# Reading a minibinder's interface with a Streptomyces SCP domain

The binder covers a surface of a Streptomyces SCP domain-containing protein made up of an exposed strand, nearby helices and their flanking loops. The 64-residue minibinder lays its third strand along that target strand.

Target sequence: MRQNGLRTTGLGGWMAAVMVAAALAPGAAARAAVPPSAAIGEQAEAAAAVRKPEINGFMTIVNKARADVGVLPLVWDDTLTAHARHWARLRVDDCGLIHSNSRYGENLAKGTSADFSMPDAARLWVEEKPDYDRAANSCVKGKPCLHYTQVVWRTSTRVGAAKVRCGNGWTYVVANFDPPGNWVGRRPY

Starting binder: MSEEKKPQKYEVTDSDGNEYTIPGYPIDGDNQFIVTEEEYEKIKKENPELAKKFPFVILSAEER

Here is the predicted structure of the unmutated complex.
Amino acid sequence: MRQNGLRTTGLGGWMAAVMVAAALAPGAAARAAVPPSAAIGEQAEAAAAVRKPEINGFMTIVNKARADVGVLPLVWDDTLTAHARHWARLRVDDCGLIHSNSRYGENLAKGTSADFSMPDAARLWVEEKPDYDRAANSCVKGKPCLHYTQVVWRTSTRVGAAKVRCGNGWTYVVANFDPPGNWVGRRPY
Amino acid sequence: MSEEKKPQKYEVTDSDGNEYTIPGYPIDGDNQFIVTEEEYEKIKKENPELAKKFPFVILSAEER
């Protein structure tokens, strides 16, 4: 059964038909320069609007991975997000894969696609699960697993994340976790 | 140790029928490939058109 585009929300009759008959009124084509502060505000608001569905996708992926191993869900946290955003902006020249060395746990990802997303990063991180050997509490030889172990780290309770497009065309994702995980010798769960 | 999951070379064919050999491994059937920084720099040196043709991803995590 494949129904693409099935959708019917059982919603009542408040479909106010918004008839935005936009007549093209050519007389107002001014080359108005947008003031710097207005431009900054619009960029921040546009980024926030685009990020809500992206944040939800990210959180669904990480919290499913936690539920699969019996760990309580993470809560999205604005302070951690601000840290992640600040760090990502500091790396914006070339998406250097450099950790912030804060007290937070940290996962990084960068991709060459302009539409590389926070859910894409989360999916790649949690797909390391087969490479984590829980009995030995180690990664399978030659394989990374520490993105997964941080995502499912039992005592981490909050997460924040951000994304930037870098000057070299890469897209960079930073996620921060608090309390931090990935302590040597300890198990994530 | 035996084969792990996948960092190996993959042959891909684009929609025009051109064939490429890519180090790393594909992500969920997309034409995105996870590589190390070293592998990506090698691709850029040896086959810069390949580096532009397909999306690549590099990851990093912290240990305490």

All structures and binding outcomes here are computed predictions, with no measurements behind them. Edits are always to the binder, and each design is compared with the working design, the best so far.

## Design 1

Would Ile34Met, Phe56Tyr and Leu59Phe help or hurt the interaction?

Prediction: Hurt, severely. Leu59, on the third strand, originally nestles against target Ala109, Leu124, Trp125 and His147. In the binder's loops, Ile34 touches target Leu124 and the Phe56 backbone bonds to target Thr112. The variant has no reliable placement; phenylalanine may overfill the leucine's space, though the other edits could contribute.

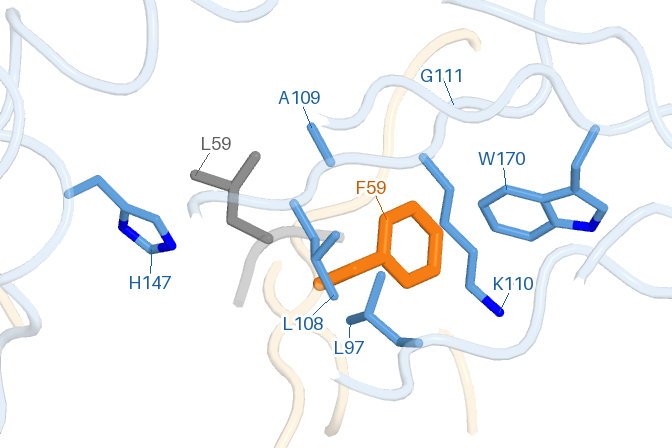
Leu59Phe is overlaid on the earlier pose, old side chain gray and new orange, with target Ala109, His147 and Trp170 in blue. In every panel, a dashed line is a polar contact in that particular model; some don't hold up in repeat predictions, and the text doesn't count them.

## Design 2

Is binding lost with Ile27Met, Pro55Gln and Arg64Val?

Prediction: No, it is preserved, and the starting design stays. Among these loop residues, Met27 keeps the contact with target Leu124, and Gln55 adds hydrogen bonds to target Thr112 and Ser113. Val64 gives up arginine's bonds to the backbone of target Ser102, Arg103 and Tyr104 and its contact with target Pro180. Gains and losses may cancel.

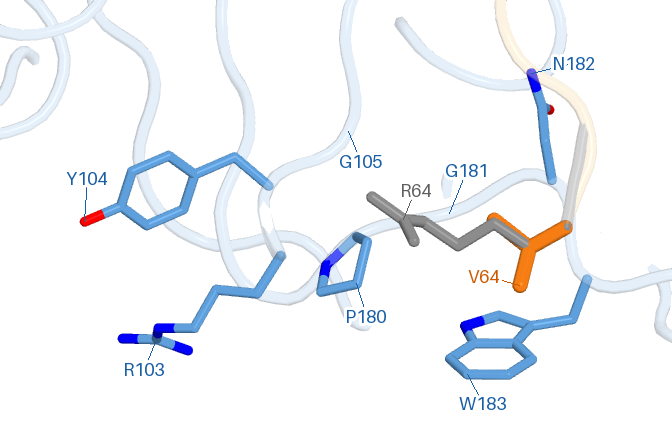
Arg64Val is shown with target Arg103, Tyr104, Pro180 and Trp183.

## Design 3

Are Gln32His and Glu63Tyr predicted to strengthen or weaken binding?

Prediction: Weaken it. Beforehand, loop residue Gln32 only grazes target Ser113 and Phe116, while Glu63, in the tail, rests on target Leu146 and Val184. That makes the bulky tyrosine the likelier cause, but the new contacts are uncertain.

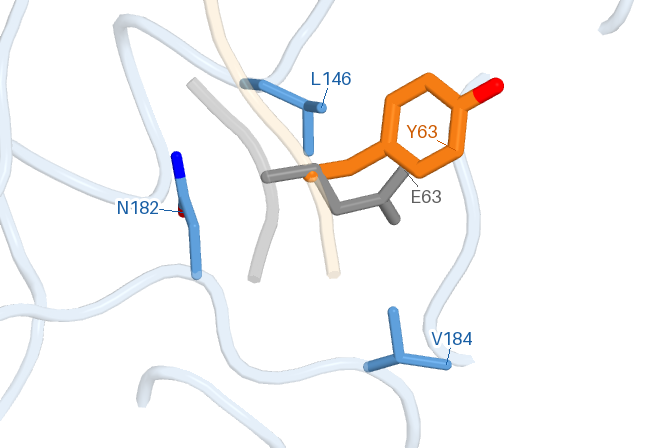
Glu63Tyr is overlaid on the earlier pose beside target Leu146, Asn182 and Val184.

## Design 4

Would Phe54His, Glu62Thr and Arg64Tyr help or hurt?

Prediction: Hurt. Loop residue Phe54 starts out brushing target Thr112, and strand residue Glu62 lies against target His99 and Glu106. Tyrosine probably cannot reproduce Arg64's hydrogen bonds to the target backbone, though the variant's placement is too doubtful to confirm this.

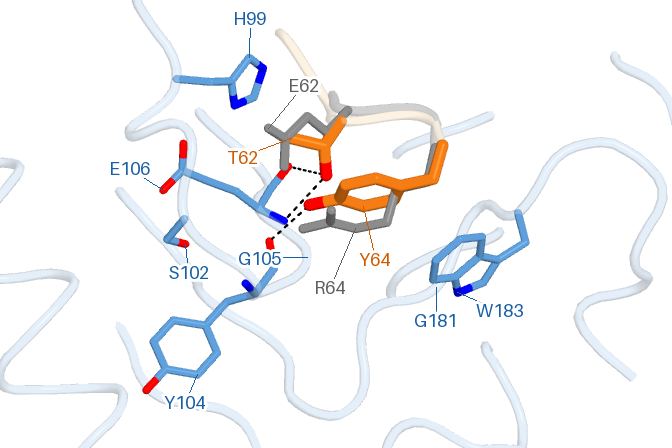
Arg64Tyr and Glu62Thr appear with target His99, Tyr104, Glu106 and Trp183.

## Design 5

Is binding lost with Tyr25Lys and Glu62Leu?

Prediction: No, it improves, and both edits enter the working design. Leu62 keeps glutamate's backbone bonds and its packing against target His99 and Glu106, while removing a negative charge beside the latter. Loop position 25, previously out of steady contact, now brings lysine just within reach of target Glu127 and Asp131. Either edit could suit these acidic surroundings.

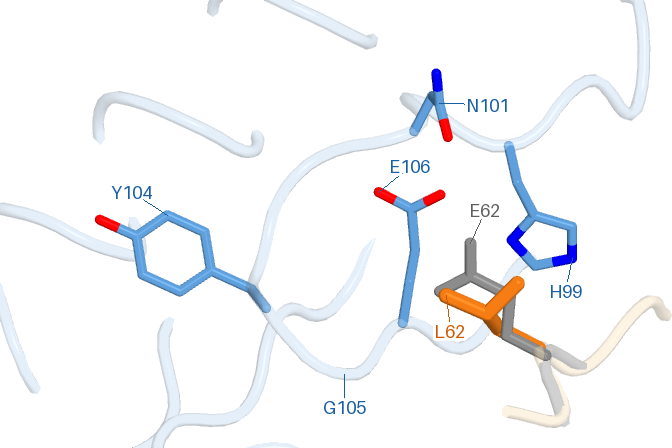
Glu62Leu is shown beside target His99 and Glu106.

## Design 6

Are Asn31Met, Glu37Trp, Val57Asp and Ala61Leu expected to strengthen or weaken binding?

Prediction: Weaken it greatly. No dependable pose emerges. Asn31 has no steady contact to lose, but tryptophan cannot keep helix residue Glu37's salt bridge to target Lys110. On the strand, Asp57 puts charge where valine meets the hydrophobic target residues Phe116 and Leu124, and Leu61 adds bulk where alanine fits against target Leu146 and His147. Any of these could matter.

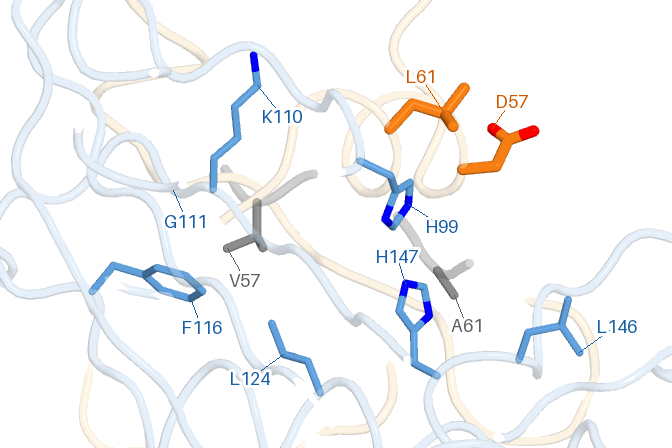
Ala61Leu and Val57Asp are overlaid on the earlier pose with target Phe116, Leu124, Leu146 and His147.

## Design 7

Would Phe56Glu, Ala61Leu and Glu63Tyr help or hurt?

Prediction: Hurt, badly. In the working design, Phe56 bonds through its backbone to target Thr112, while Ala61 and Glu63 both touch target Leu146. Enlarging both may crowd that patch, although the variant cannot be placed with confidence.

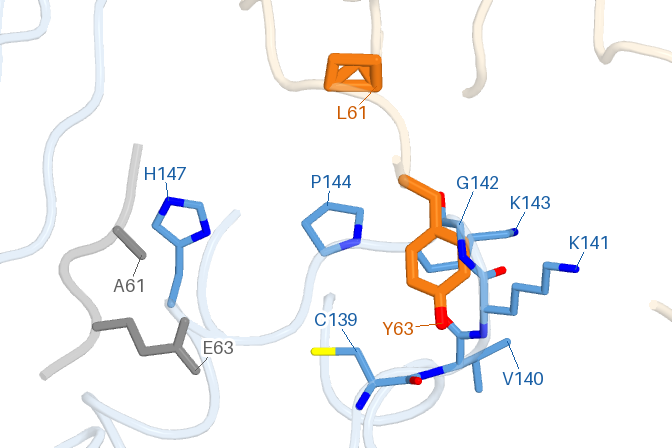
Ala61Leu and Glu63Tyr are overlaid on the earlier pose with target Lys143, Pro144 and His147.

## Design 8

Is binding lost with Lys25Arg, Asp28His, Gln32His and Tyr40Leu?

Prediction: Yes, binding declines. In the loops, Arg25 gains a salt bridge to target Glu127, His28 gains contact with target Arg123, and position 32 stays marginal. On the first helix, Leu40 retains tyrosine's contact with target Trp170 but not Thr112. The added contacts are apparently not enough, and the cause is unclear.

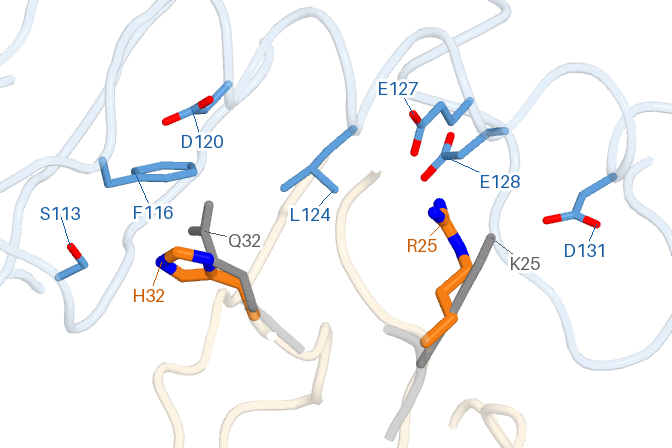
Lys25Arg and Gln32His appear with target Ser113, Phe116, Glu127 and Asp131.

## Design 9

Are Gln32Glu, Ala51Leu and Arg64Met predicted to strengthen or weaken binding?

Prediction: Strengthen it, so all three carry forward. Met64 loses arginine's side-chain hydrogen bonds but keeps the backbone bonds and lies against target Pro180, Asn182 and Trp183. Glu32 skims target Ser113, helix residue Leu51 has no steady contact, and binder Tyr40 loses touch with target Thr112. A flexible, uncharged final residue may suit this patch, though its effect is not isolated.

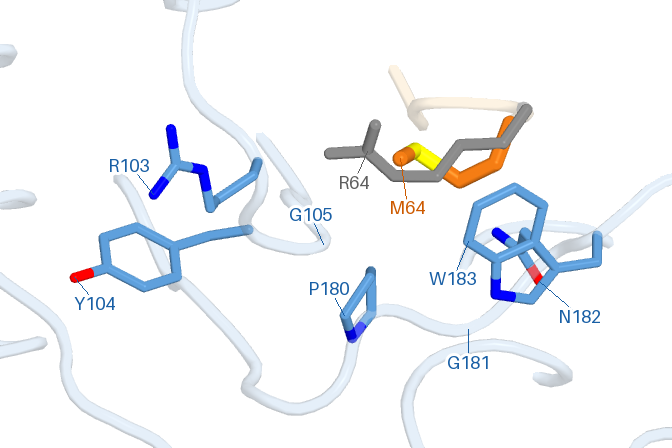
Arg64Met is shown with target Pro180, Asn182 and Trp183.

## Design 10

Would Ile27Tyr, Glu37Arg and Leu62Phe help or hurt?

Prediction: Hurt, substantially. Arginine reverses the charge that pairs with target Lys110, and rings replace Ile27 against target Leu124 and Leu62 against target His99 and Glu106. Repulsion and crowding are both plausible, but there is no trustworthy pose to check.

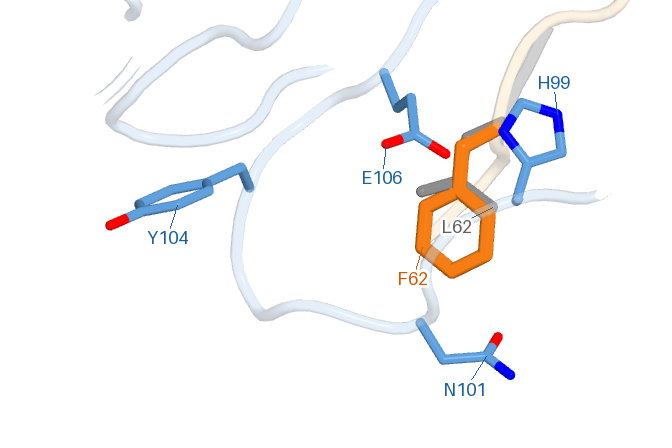
Leu62Phe is shown with target His99, Tyr104 and Glu106.

## Design 11

Is binding lost with Ile34Phe, Ser60Ala and Met64Leu?

Prediction: Yes, it falls sharply. The pose becomes uncertain. Alanine lacks the hydroxyl through which strand residue Ser60 bonds to target His99, a plausible cost. A ring near target Leu124 or a branched side chain against target Trp183 could also contribute.

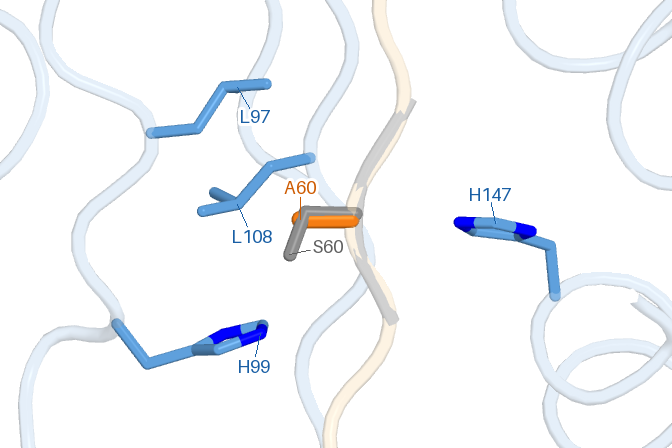
Ser60Ala appears among target Leu97, His99, Leu108 and His147.

## Design 12

Are Glu3Gln, Ser60Thr and Leu62Thr expected to strengthen or weaken binding?

Prediction: Weaken it greatly. The contacts explain little: position 3 stays clear of the target, both threonines keep their predecessors' partners, and Thr62 even adds a bond to the backbone of target Glu106. Binder Met64 does lose its packing against target Asn182. Branching close to the backbone may fit poorly here.

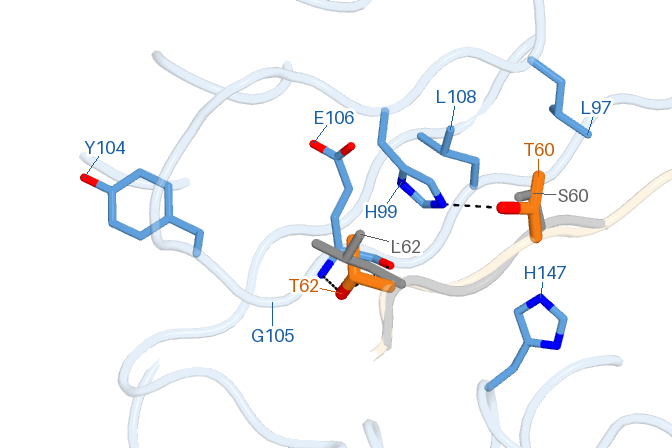
Ser60Thr and Leu62Thr appear with target His99, Glu106 and Leu108.

## Design 13

Would Ile27Asp, Glu32Ile, Leu59Ser and Met64Lys help or hurt?

Prediction: Hurt, severely. Glu32 is peripheral, but Ile27, Leu59 and Met64 cover target Leu124, Trp125 and Trp183, respectively. Polar or charged replacements probably sacrifice that hydrophobic packing, though the new arrangement is unresolved.

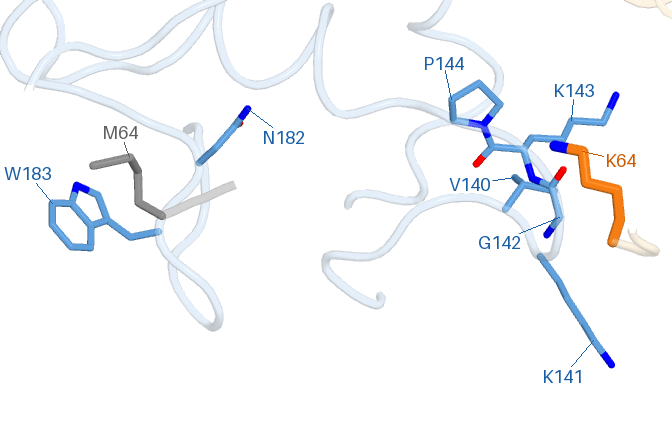
Met64Lys is overlaid on the earlier pose with target Lys143, Asn182 and Trp183.

## Design 14

Is binding lost with Ser60Pro and Glu63Arg?

Prediction: Yes, it drops steeply. No convincing pose remains. Proline lacks both serine's hydroxyl and its backbone NH, so it probably disrupts the bonds to target His99 and Leu108. Arginine also changes the size and charge of the residue against target Leu146 and Val184.

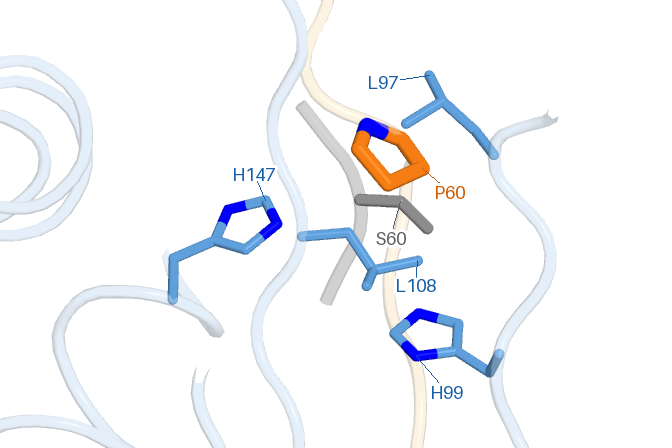
Ser60Pro is shown with target Leu97, His99, Leu108 and His147.

## Design 15

Are Asn18Lys, Pro23Asp, Pro26Leu and Lys53Gln predicted to strengthen or weaken binding?

Prediction: Strengthen it, and all four are kept. Positions 18 and 23 lie in the second strand, 26 in a loop and 53 in the second helix. None steadily touches the target before or after, and binder Leu59 loses contact with target Leu124. The contacts do not explain the gain; an effect on the binder's fold is possible.

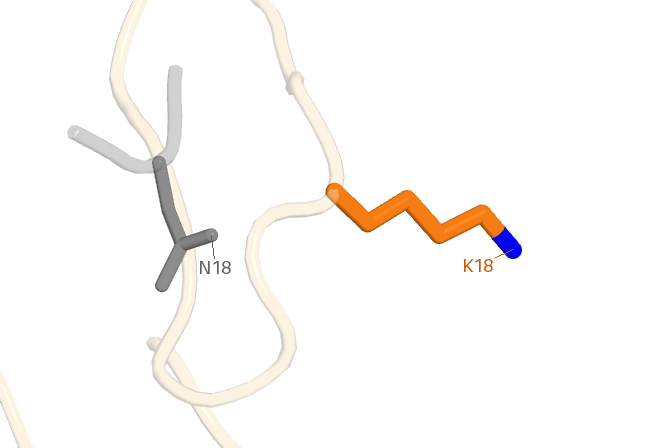
Asn18Lys is shown with the old binder overlaid on the new pose and no target residue near enough to draw.

## Design 16

Would Glu4Asn, Glu32Leu, Leu62Glu and Glu63Asp help or hurt?

Prediction: Hurt, greatly. Leu32 forfeits the salt bridge that Glu32 now makes with target Arg2. The binder shifts: Glu62 leaves target His99 and Glu106, Asp63 loses steady contact, and Ser60 no longer bonds to target His99. Asn4 grazes target Lys143 and binder Asp30 pairs with target Arg123, without making up the loss. Renewed repulsion from target Glu106 may contribute.

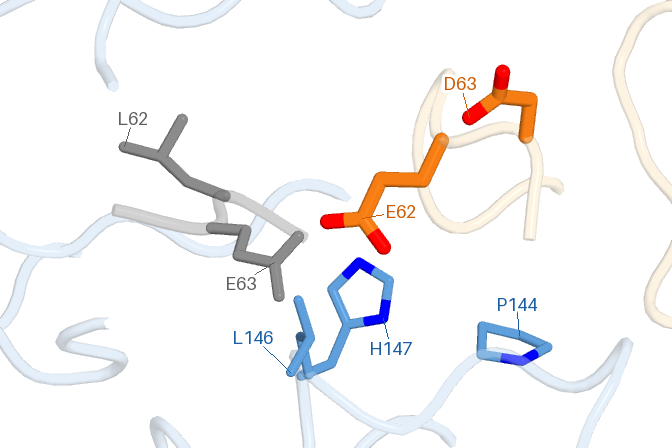
Leu62Glu and Glu63Asp appear near target Pro144, Leu146 and His147, with the old binder overlaid on the new pose.

## The best design

Design 15, which includes the edits of designs 5 and 9, is best overall. Its interface is confidently modelled, and its predicted binding is far better than the starting design's.

Final binder: MSEEKKPQKYEVTDSDGKEYTIDGKLIDGDNEFIVTEEEYEKIKKENPELLKQFPFVILSALEM

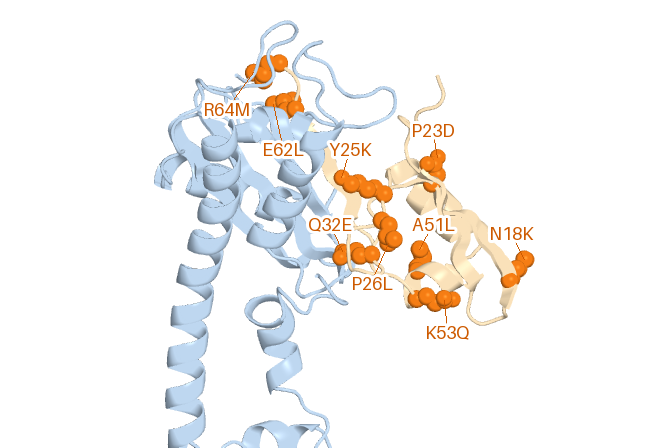
The final complex has the target in pale blue, the binder in pale orange and the side chains that differ from the start as orange spheres.

## What this target wants

The predictions favor an extended binder segment, positions 56 to 64, whose backbone bonds to target Thr112, Lys110, Leu108, Glu106, Asn182 and Val184. Because every design combines edits, side-chain preferences remain inferences.

Along that segment, they favor hydrophobic Val57, Ile58 and Leu59, a small hydrogen-bonding Ser60, compact Ala61, uncharged Leu62, retained Glu63 and flexible Met64. Elsewhere on the binder, Ile27 and Ile34 cover target Leu124, Tyr40 meets target Trp170, and Glu37 and Glu32 pair with target Lys110 and Arg2.

Predicted binding is poorer in designs that put an acid beside target Glu106, remove the acid facing target Lys110, make hydrophobic contacts polar, replace Ser60, or add bulk at binder positions 59, 61, 62 or 63.